# Shaping an antibody against a bacterial replication protein

How does an antibody grip a surface crowded with lysines and arginines, yet interrupted by acidic and hydrophobic side chains? Burying a charge costs water contacts that a partner must repay. That is the problem at this largely helical site on the replication protein of an Omnitrophica bacterium.

Target sequence: MKKLSGIPVPFLFAMHDLRANPQVEDGYVQIANELMDAIISYPFKNSELKIVLTIIRKTYGWKKKKDRLSFSQISKLSRVSIRHTKRVIKNLVLDNVILKEKIANNNILGLNKDYYSWSLWKTLNPGDRIVTGKVSDSALQR

Starting antibody Fv: VH: EVKLEESGGGLVQPGGSMKLSCVASGFDFDFAWMNWVRQSPEKGLEWVAEIDLDDDDAVTYYAESVKGRFTISSDKSKRSVYLQMNNLRAEDTGIYFCSLFDNPYLYWGQGTLVTVSS VL: QAVVTQESALTTSPGETVTLTCRSSTGGGRDRNRANWVQEKPDHLFTGLIGGTSNRIPGVPARFSGSLIGDKAALTITGAQTDDEAIYFCALRLADSIVFGGGTKLTVL

Backbone model:
């Protein structure tokens, strides 16, 4: 690392090695801001959000919208048990959040980016305003 | 067109066993969530069991009232789902329907009568 | 365990609009968005009408529609016919089960 405000490079390198310091140059997930905002505003349970993020990482992280993903792979990465992972994915499919397809005897999973069709989408802010794909500043303070 | 045809019902004594069969057509059996549902005058409609065929290791679920006594299974080559019922009780009496849940729709067979009576 | 509650009976007349409701004891938004409506006619003839709360099963007459009214699923029959006299069950799809209501007996007089 280069010097920062007179701190010697060896010290900054040692601090860098003791800490997590992710860089986009080491890889990133490219996802539309509108879709990210929808994910943020949707009332996911904790394990549901972990599994959705796992699926995003294994699809959009490889510049795909869907891919072959096993339940065991998702379970391991999300740190959700295999039985709970299967139940959560089934719930996400029933809620139209995750699309599940069969291609040549493989189950293909991907995020349904048509978030207007997600089961709970239109009920997110019943008292504040009608959400049209954006999260209001008042919803963020909640 | 979805078709579900149940068979195997009949009269059985308490403590006895019976196996129901359902032959299915008109949909992708390998993506199916197949169910047994029963109807009785006492309890109305009651979901019994499900087998999810869209996983390489089929996932099964059971109503608490039948857990440990009933086993749902399938034979994909015969496009068939089975319900093995053991240690039958009088309260298991009813009409048993094979049912397909093809998200978001629920489809029904014609039913097969199971009577548990001494 | 979730409990699904329906009206026990309703009466309507030919040509009238009638609405049947379905409420889950859990009150969860996810449960209220997963309703299926099933018609039972004599003798134990079950026919699916609506799935996913609002999606008409192909071939079902257009007078049958599904919706969400507050936290309740609703089946509306617009222009009821005498042969719509039947028992109507609500079913809520959970990940690991299906929960049926007690059914609503619809009488068309």
């Amino acid at each position: 690392m280069k010097k920062l405000s007179g701190i010697p490079v060896p010290f900054l390198f040692a601090m860098h090695d003791l800490r997590a310091n992710p860089q986009v140059e080491d890889g990133y997930v490219q996802i539309a801001n509108e879709l990210m905002d929808a994910i943020i505003s949707y009332p996911f349970k904790n394990s549901e959000l972990k599994i959705v993020l796992t699926i995003i990482r294994k699809t959009y992280g490889w510049k795909k919208k869907k891919d072959r993903l096993s339940f065991s792979q998702i379970s391991k990465l999300s740190r959700v048990s295999i039985r709970h992972t299967k139940r959560v994915i089934k719930n996400l499919v029933l809620d139209n959040v995750i699309l599940k397809e069969k291609i040549a005897n493989n189950n293909i999973l991907g995020l349904n980016k048509d978030y207007y069709s997600w089961s709970l989408w239109k009920t997110l802010n019943p008292g504040d305003r009608i959400v049209t794909g954006k999260v209001s500043d008042s919803a963020l303070q909640r | 067109e979805v078709k579900l045809e149940e068979s195997g019902g009949g009269l059985v004594q308490p403590g006895g066993s019976m196996k129901l069969s359902c032959v299915a057509s008109g949909f992708d059996f390998d993506f199916a969530w197949m169910n047994w549902v029963r109807q009785s005058p006492e309890k109305g409609l009651e979901w019994v069991a499900e087998i999810d065929l869209d996983d390489d290791d089929a996932v099964t679920y059971y109503a608490e009232s039948v857990k440990g006594r009933f086993t749902i299974s399938s034979d994909k080559s015969k496009r068939s789902v089975y319900l093995q019922m053991n240690n039958l009780r009088a309260e298991d009496t009813g009409i048993y329907f094979c049912s397909l849940f093809d998200n978001p729709y629920l489809y029904w067979g014609q039913g097969t009568l199971v009577t548990v009576s001494s | 365990q979730a409990v699904v509650t329906q009206e026990s009976a309703l009466t309507t007349s030919p040509g009238e609009t009638v609405t049947l409701t379905c409420r889950s004891s859990t009150g969860g938004g996810r449960d209220r968005n997963r309703a299926n409506w099933v018609q039972e006619k004599p003798d134990h003839l079950f026919t699916g009408l609506i799935g996913g709360t609002s999606n008409r099963i192909p071939g079902v007459p257009a007078r049958f529609s599904g919706s969400l009214i507050g936290d309740k699923a609703a089946l509306t029959i617009t222009g009821a016919q005498t042969d719509d006299e039947a028992i109507y069950f609500c079913a809520l799809r959970l990940a690991d089960s299906i929960v049926f209501g007690g059914g609503t007996k619809l009488t068309v007089l």

All structures and binding effects here are computed, not measured. Binder residues carry VH or VL, and all others belong to the target; numbering runs sequentially along each chain. Each design is compared with its parent, the best so far.

## VL p.Arg34Gly and p.Asp96Gly

VL Arg34 hydrogen-bonds to target Asn91, lies against Leu94 and pairs with Asp95; VL Asp96 pairs with Arg87. Would the binder bind better or worse with both as glycine?

Prediction: Far worse, apparently. No reliable binding arrangement emerges. Glycine removes both charges and may loosen the loops.

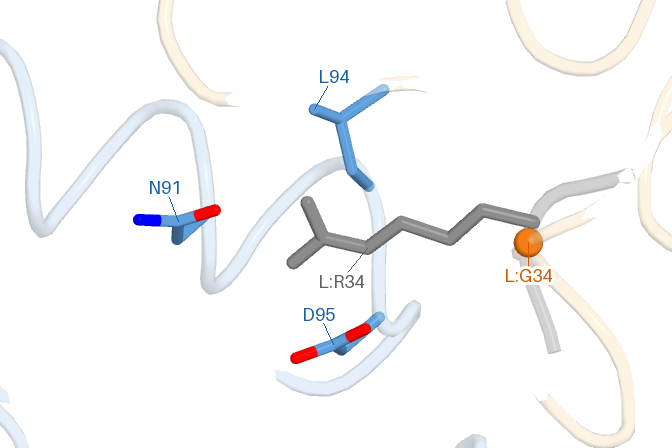
VL p.Arg34Gly on the parent's pose, with the old residue gray, the new orange, and target Asn91, Leu94 and Asp95 blue. In every panel, a dashed line is a polar contact in that particular model; the description keeps to bonds found in a majority of the models.

## VH p.Asp54Glu; VL p.Arg93Gln and p.Ala95Pro

VH Asp54 pairs with target Lys100. VL Arg93 touches Leu94 near the like-charged Lys90, which hydrogen-bonds to the VL Ala95 backbone. Does this variant lose affinity?

Prediction: Yes, affinity is lost. VH Glu54 keeps its salt bridge and reaches Phe71, while VL Gln93 still touches Leu94. VL Pro95 presses against Arg87, Lys90 and Asn91, and the binder shifts, perhaps to accommodate the rigid ring.

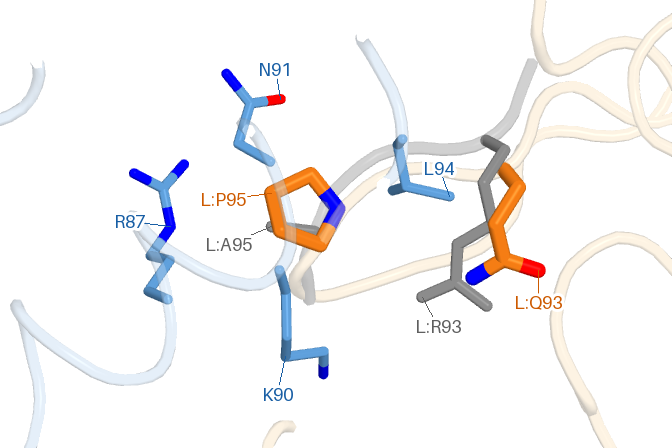
VL p.Ala95Pro and p.Arg93Gln with target Arg87, Lys90, Asn91 and Leu94.

## VH p.Ala32Asp; VL p.Arg93Gln

VH Ala32 has no lasting target contact, and VL Arg93 borders Lys90 and Leu94. Does binding get worse or better?

Prediction: Much worse, most likely, with no dependable placement. The previous design docks with VL Gln93, so suspicion falls on the aspartate, which may disturb its own loop.

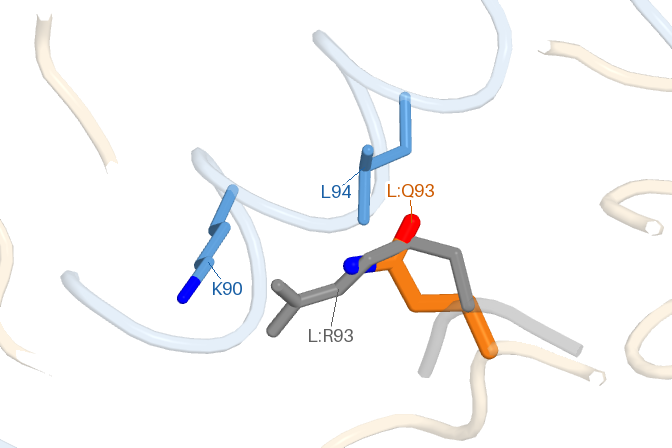
VL p.Arg93Gln on the parent's pose, beside target Lys90 and Leu94.

## VH p.Asp55Arg and p.Asn103Thr

VH Asp55 rests against target Phe71, while VH Asn103 grazes Val93 and Leu94. Would binding be better or worse after these substitutions?

Prediction: Far worse, it seems, and the docking is uncertain. Arginine may be repelled by this basic surface, though the threonine could also contribute.

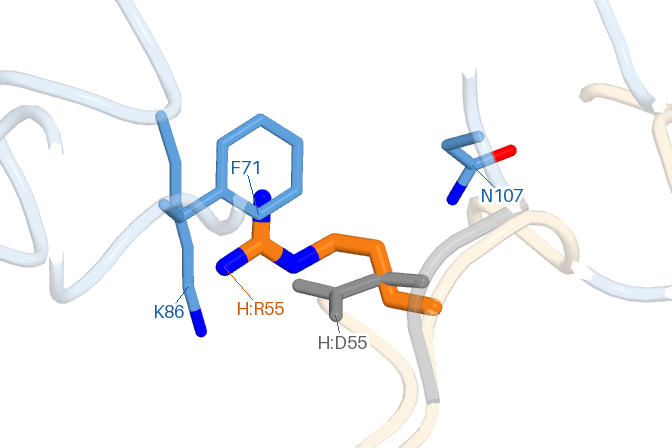
VH p.Asp55Arg on the parent's pose, near target Phe71, Lys86 and Asn107.

## VH p.Ala32Asp; VL p.Arg93Gln and p.Ala95Pro

VH Ala32 lacks a steady partner, VL Arg93 meets target Leu94, and the VL Ala95 backbone holds Lys90. Does this combination lose affinity?

Prediction: Yes, a great deal, and no clear complex forms. Adding proline fails to rescue the other two substitutions, and VH Asp32 remains the suspect.

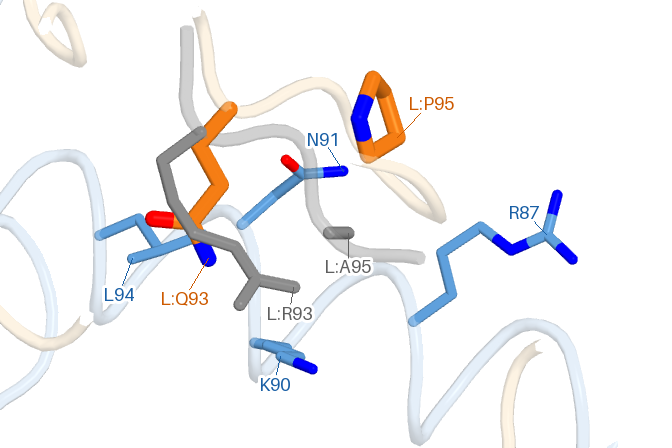
VL p.Ala95Pro and p.Arg93Gln on the parent's pose, with target Arg87, Lys90, Asn91 and Leu94.

## VH p.Asp30Asn and p.Asp52Arg; VL p.Arg93Ser

VH Asp30 makes no steady contact. VH Asp52 forms a salt bridge with target Lys90, which also neighbours VL Arg93. Can you tell whether binding gets worse or better?

Prediction: Much worse, most likely, with no settled orientation. Turning a lysine's acidic partner positive plausibly replaces attraction with repulsion.

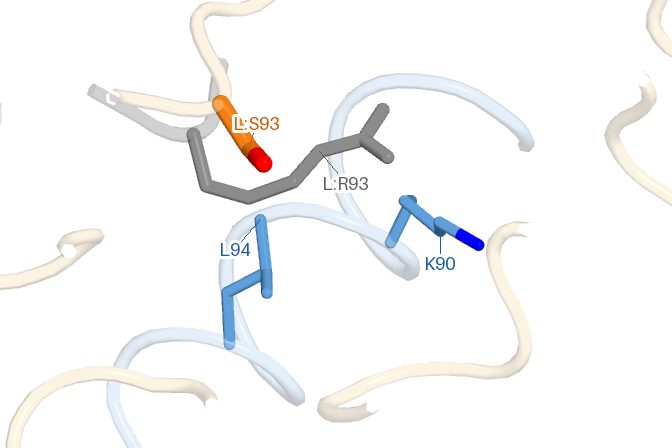
VL p.Arg93Ser beside target Lys90 and Leu94.

## VH p.Asp52Gln and p.Asn103Ser; VL p.Arg93Ile

VH Asp52 pairs with target Lys90, VH Asn103 brushes Val93 and Leu94, and VL Arg93 contacts Leu94. Would neutral replacements bind better or worse?

Prediction: Far worse, apparently, without a trustworthy fit. Both designs that remove the VH Asp52 charge suffer, suggesting that it matters, although neither isolates it.

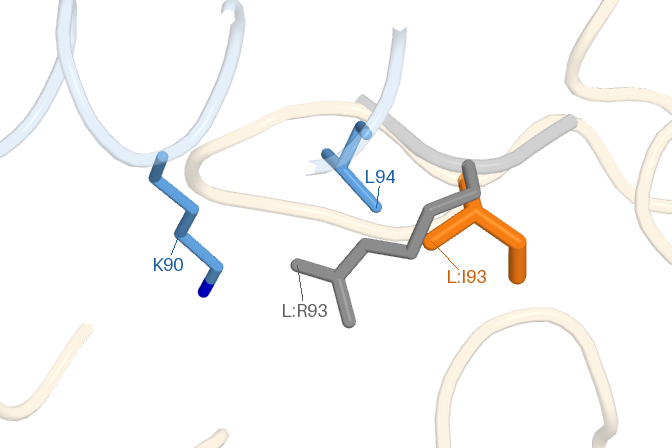
VL p.Arg93Ile on the parent's pose, beside target Lys90 and Leu94.

## VH p.Phe31Leu; VL p.Arg34Lys and p.Asp96Asn

VH Phe31 leans on target Lys102, VL Arg34 engages Asn91, Leu94 and Asp95, and VL Asp96 pairs with Arg87. Does this variant lose affinity?

Prediction: Yes, heavily. VH Leu31 still meets Lys102, but VL Lys34 misses the Asn91 backbone and VL Asn96 touches Arg87 without a salt bridge. The binder shifts, and new VH salt bridges to Lys86 and Lys102 seem unable to compensate.

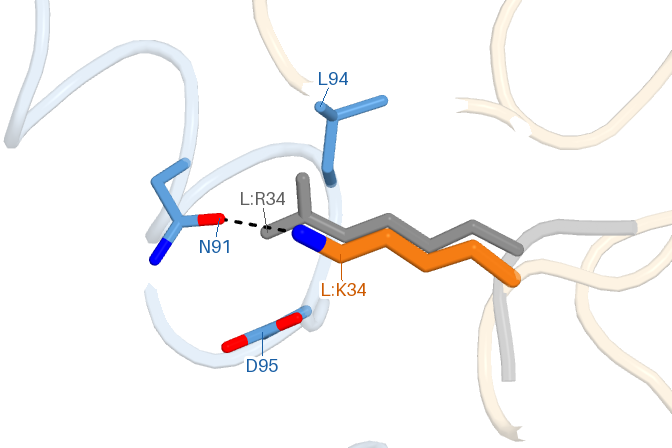
VL p.Arg34Lys with target Asn91, Leu94 and Asp95.

## VH p.Asp30Thr; VL p.Arg34Leu and p.Arg93Asp

VH Asp30 has no regular partner, VL Arg34 bonds to target Asn91 and Asp95, and VL Arg93 sits near Lys90. Does binding get worse or better?

Prediction: Much worse, most likely, with docking unresolved. Aspartate might suit Lys90, but leucine cannot replace the polar bonds of VL Arg34, a likely cost.

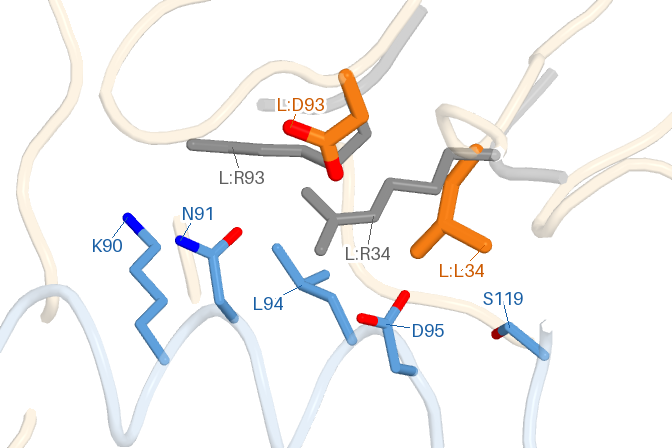
VL p.Arg34Leu and p.Arg93Asp on the parent's pose, with target Lys90, Asn91, Leu94 and Asp95.

## VH p.Trp33Glu; VL p.Ala95Leu

VH Trp33 covers target Lys90 and Leu94, and the VL Ala95 backbone bonds to Lys90. Would the binder do better or worse after these substitutions?

Prediction: Far worse, apparently. VH Glu33 gains a salt bridge to Lys90, but the binder moves: VH Glu50 switches from Lys90 to Arg87, and VL Leu95 meets His84 and Arg87. An added charge pair may not repay lost aromatic packing.

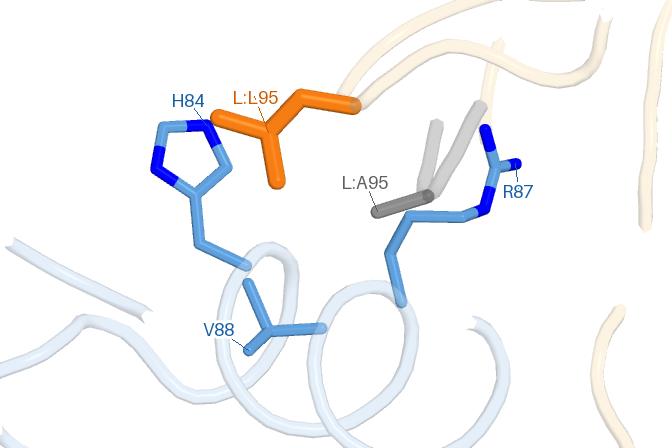
VL p.Ala95Leu with target His84, Arg87 and Val88, the parent overlaid on the new pose.

## VH p.Asp55Glu; VL p.Ala35Leu and p.Arg93Gln

VH Asp55 touches target Phe71, VL Ala35 has no steady contact, and VL Arg93 meets Leu94 beside Lys90. Does this variant lose affinity?

Prediction: No, it gains affinity and becomes the parent, carrying all three substitutions forward. VH Glu55 lies against Ser70 and Phe71 and hydrogen-bonds to the Phe71 backbone and Asn107. VL Gln93 retains Leu94, while VL Leu35 still lacks a target partner. VH Asp52 trades Lys90 for Lys86, VH Trp33 releases Leu94, and VL Arg30 loses Glu48. Glutamate's reach and reduced repulsion at Lys90 may both help.

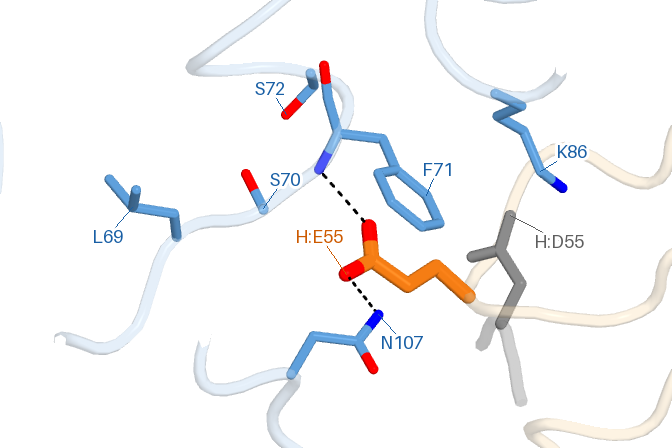
VH p.Asp55Glu with target Ser70, Phe71, Lys86 and Asn107.

## VH p.Phe101Ile; VL p.Asn33Arg and p.Arg34Glu

VH Phe101 rests on target Leu94, VL Asn33 hydrogen-bonds to Ser119 and the Ser117 backbone, and VL Arg34 pairs with Asp95. Can you tell whether binding gets worse or better?

Prediction: Much worse, most likely, with no convincing arrangement. Glutamate facing target Asp95 probably repels it, and the other substitutions may add to the cost.

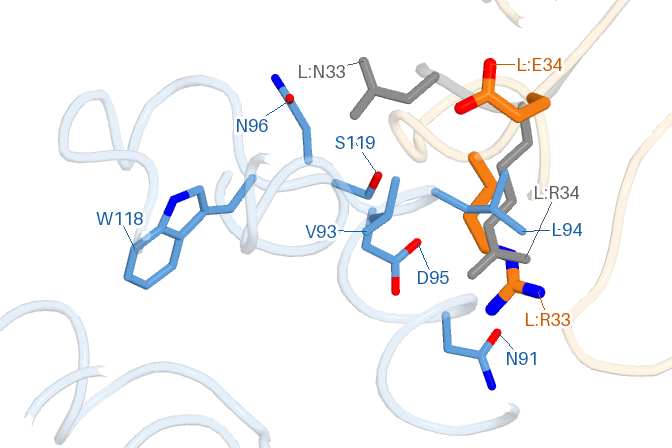
VL p.Asn33Arg and p.Arg34Glu on the parent's pose, with target Asn91, Leu94, Asp95 and Ser119.

## VL p.Asn33Leu, p.Arg34Gln and p.Leu94Phe

VL Asn33 bonds to target Ser117 and Ser119, and VL Arg34 to Asn91 and Asp95. VL Leu94 only skims target Lys90 and Leu94. Would binding be better or worse?

Prediction: Far worse, it appears, and placement is unreliable. Leucine's side chain cannot hydrogen-bond and glutamine cannot form a salt bridge, so this loop probably loses its hold.

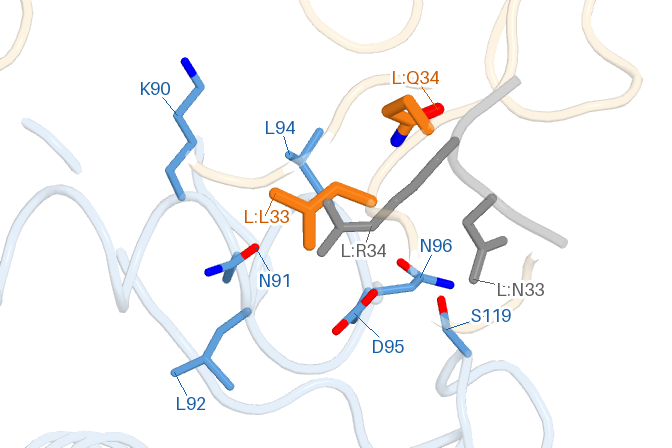
VL p.Asn33Leu and p.Arg34Gln on the parent's pose, with target Asn91, Leu94, Asp95 and Ser119.

## VH p.Asp54Tyr; VL p.Arg32Ile and p.Asp96Ser

VH Asp54 pairs with target Lys100 and contacts Phe71, Lys86 and Asn107. VL Arg32 reaches Lys122 and the Tyr116 backbone, and VL Asp96 pairs with Arg87. Does this variant lose affinity?

Prediction: Yes, affinity is lost. VH Tyr54 lies against Phe71 and Lys100, while VL Ile32 and VL Ser96 scarcely reach Lys122 and Arg87, respectively. The missing salt bridges, including that of VH Asp52 to Lys86, likely outweigh contacts gained elsewhere.

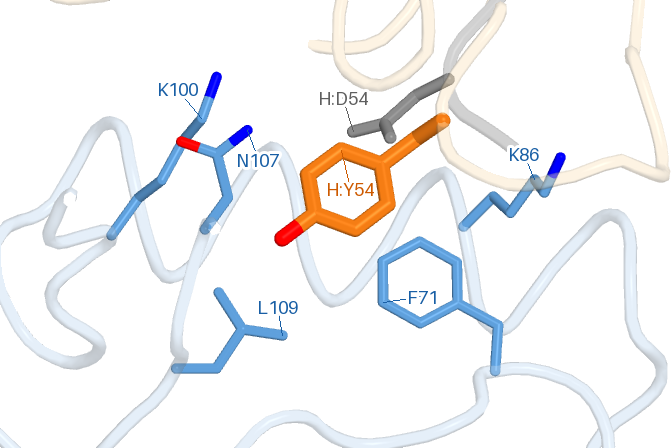
VH p.Asp54Tyr with target Phe71, Lys86, Lys100 and Asn107.

## VH p.Val59Ala; VL p.Arg34Asp and p.Ala95Glu

VH Val59 touches target Arg83 and Lys86, VL Arg34 pairs with Asp95, and VL Ala95 fits against Lys90 and Asn91. Does binding get worse or better?

Prediction: Much worse, most likely, with no well-defined complex. Charge reversal opposite target Asp95 is a plausible cause. Every design replacing VL Arg34 fares badly, though none changes it alone.

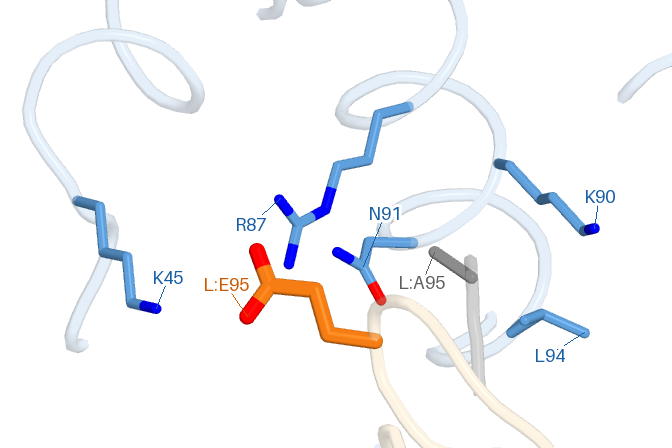
VL p.Ala95Glu on the parent's pose, with target Arg87, Lys90 and Asn91.

## VH p.Asp54Glu; VL p.Asp31Leu

VH Asp54 engages target Phe71, Lys86, Lys100 and Asn107, while VL Asp31 has no persistent contact. Would the binder bind better or worse after these substitutions?

Prediction: Better, and both are kept. VH Glu54 gives up the Asn107 hydrogen bond but retains its other partners, VL Leu31 makes no steady contact, and VH Trp33 regains Leu94. These contacts do not clearly explain the gain. The same glutamate appears in an earlier losing design, so its company probably matters.

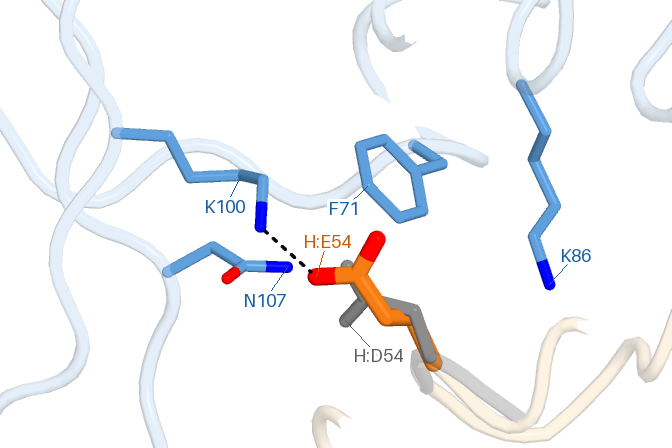
VH p.Asp54Glu with target Phe71, Lys86, Lys100 and Asn107.

## What does this target want?

The best design combines VH p.Asp54Glu and p.Asp55Glu with VL p.Asp31Leu, p.Ala35Leu and p.Arg93Gln. It is predicted to bind far better than the start, through a confidently modelled interface.

Final sequence: VH: EVKLEESGGGLVQPGGSMKLSCVASGFDFDFAWMNWVRQSPEKGLEWVAEIDLEEDDAVTYYAESVKGRFTISSDKSKRSVYLQMNNLRAEDTGIYFCSLFDNPYLYWGQGTLVTVSS VL: QAVVTQESALTTSPGETVTLTCRSSTGGGRLRNRLNWVQEKPDHLFTGLIGGTSNRIPGVPARFSGSLIGDKAALTITGAQTDDEAIYFCALQLADSIVFGGGTKLTVL

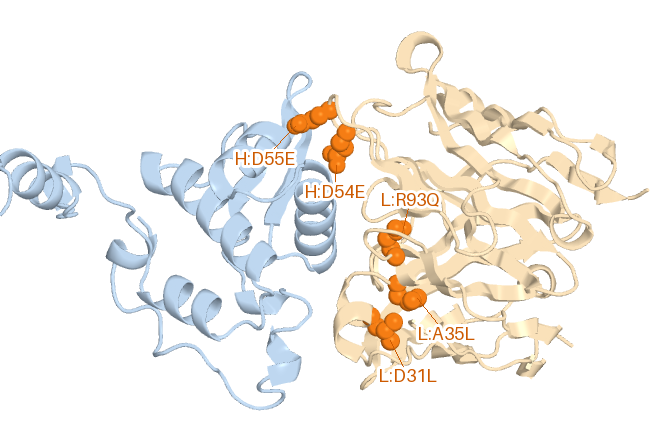
The final complex, with the target pale blue, the binder pale orange and substituted side chains as orange spheres.

The predictions favor acids facing the target's basic residues: VH Glu50 at Lys90, VH Asp52 at Lys86, VH Glu54 at Lys100 and VL Asp96 at Arg87, with VH Glu55 reaching Asn107 and the Phe71 backbone. Target Asp95 calls for the opposite charge, supplied by VL Arg30 and VL Arg34, while VL Arg32 and VL Asn33 hydrogen-bond along Tyr116 to Ser119.

They also favor aromatic packing, with VH Trp33 and VH Phe101 on target Leu94 and VH Phe31 on Lys102, plus neutral VL Gln93 and small VL Ala95 near Lys90. Although the substitutions come in groups, the predictions argue against replacing VL Arg34, neutralizing or reversing the contacting acids, and putting an acid in place of VH Ala32 or VH Trp33.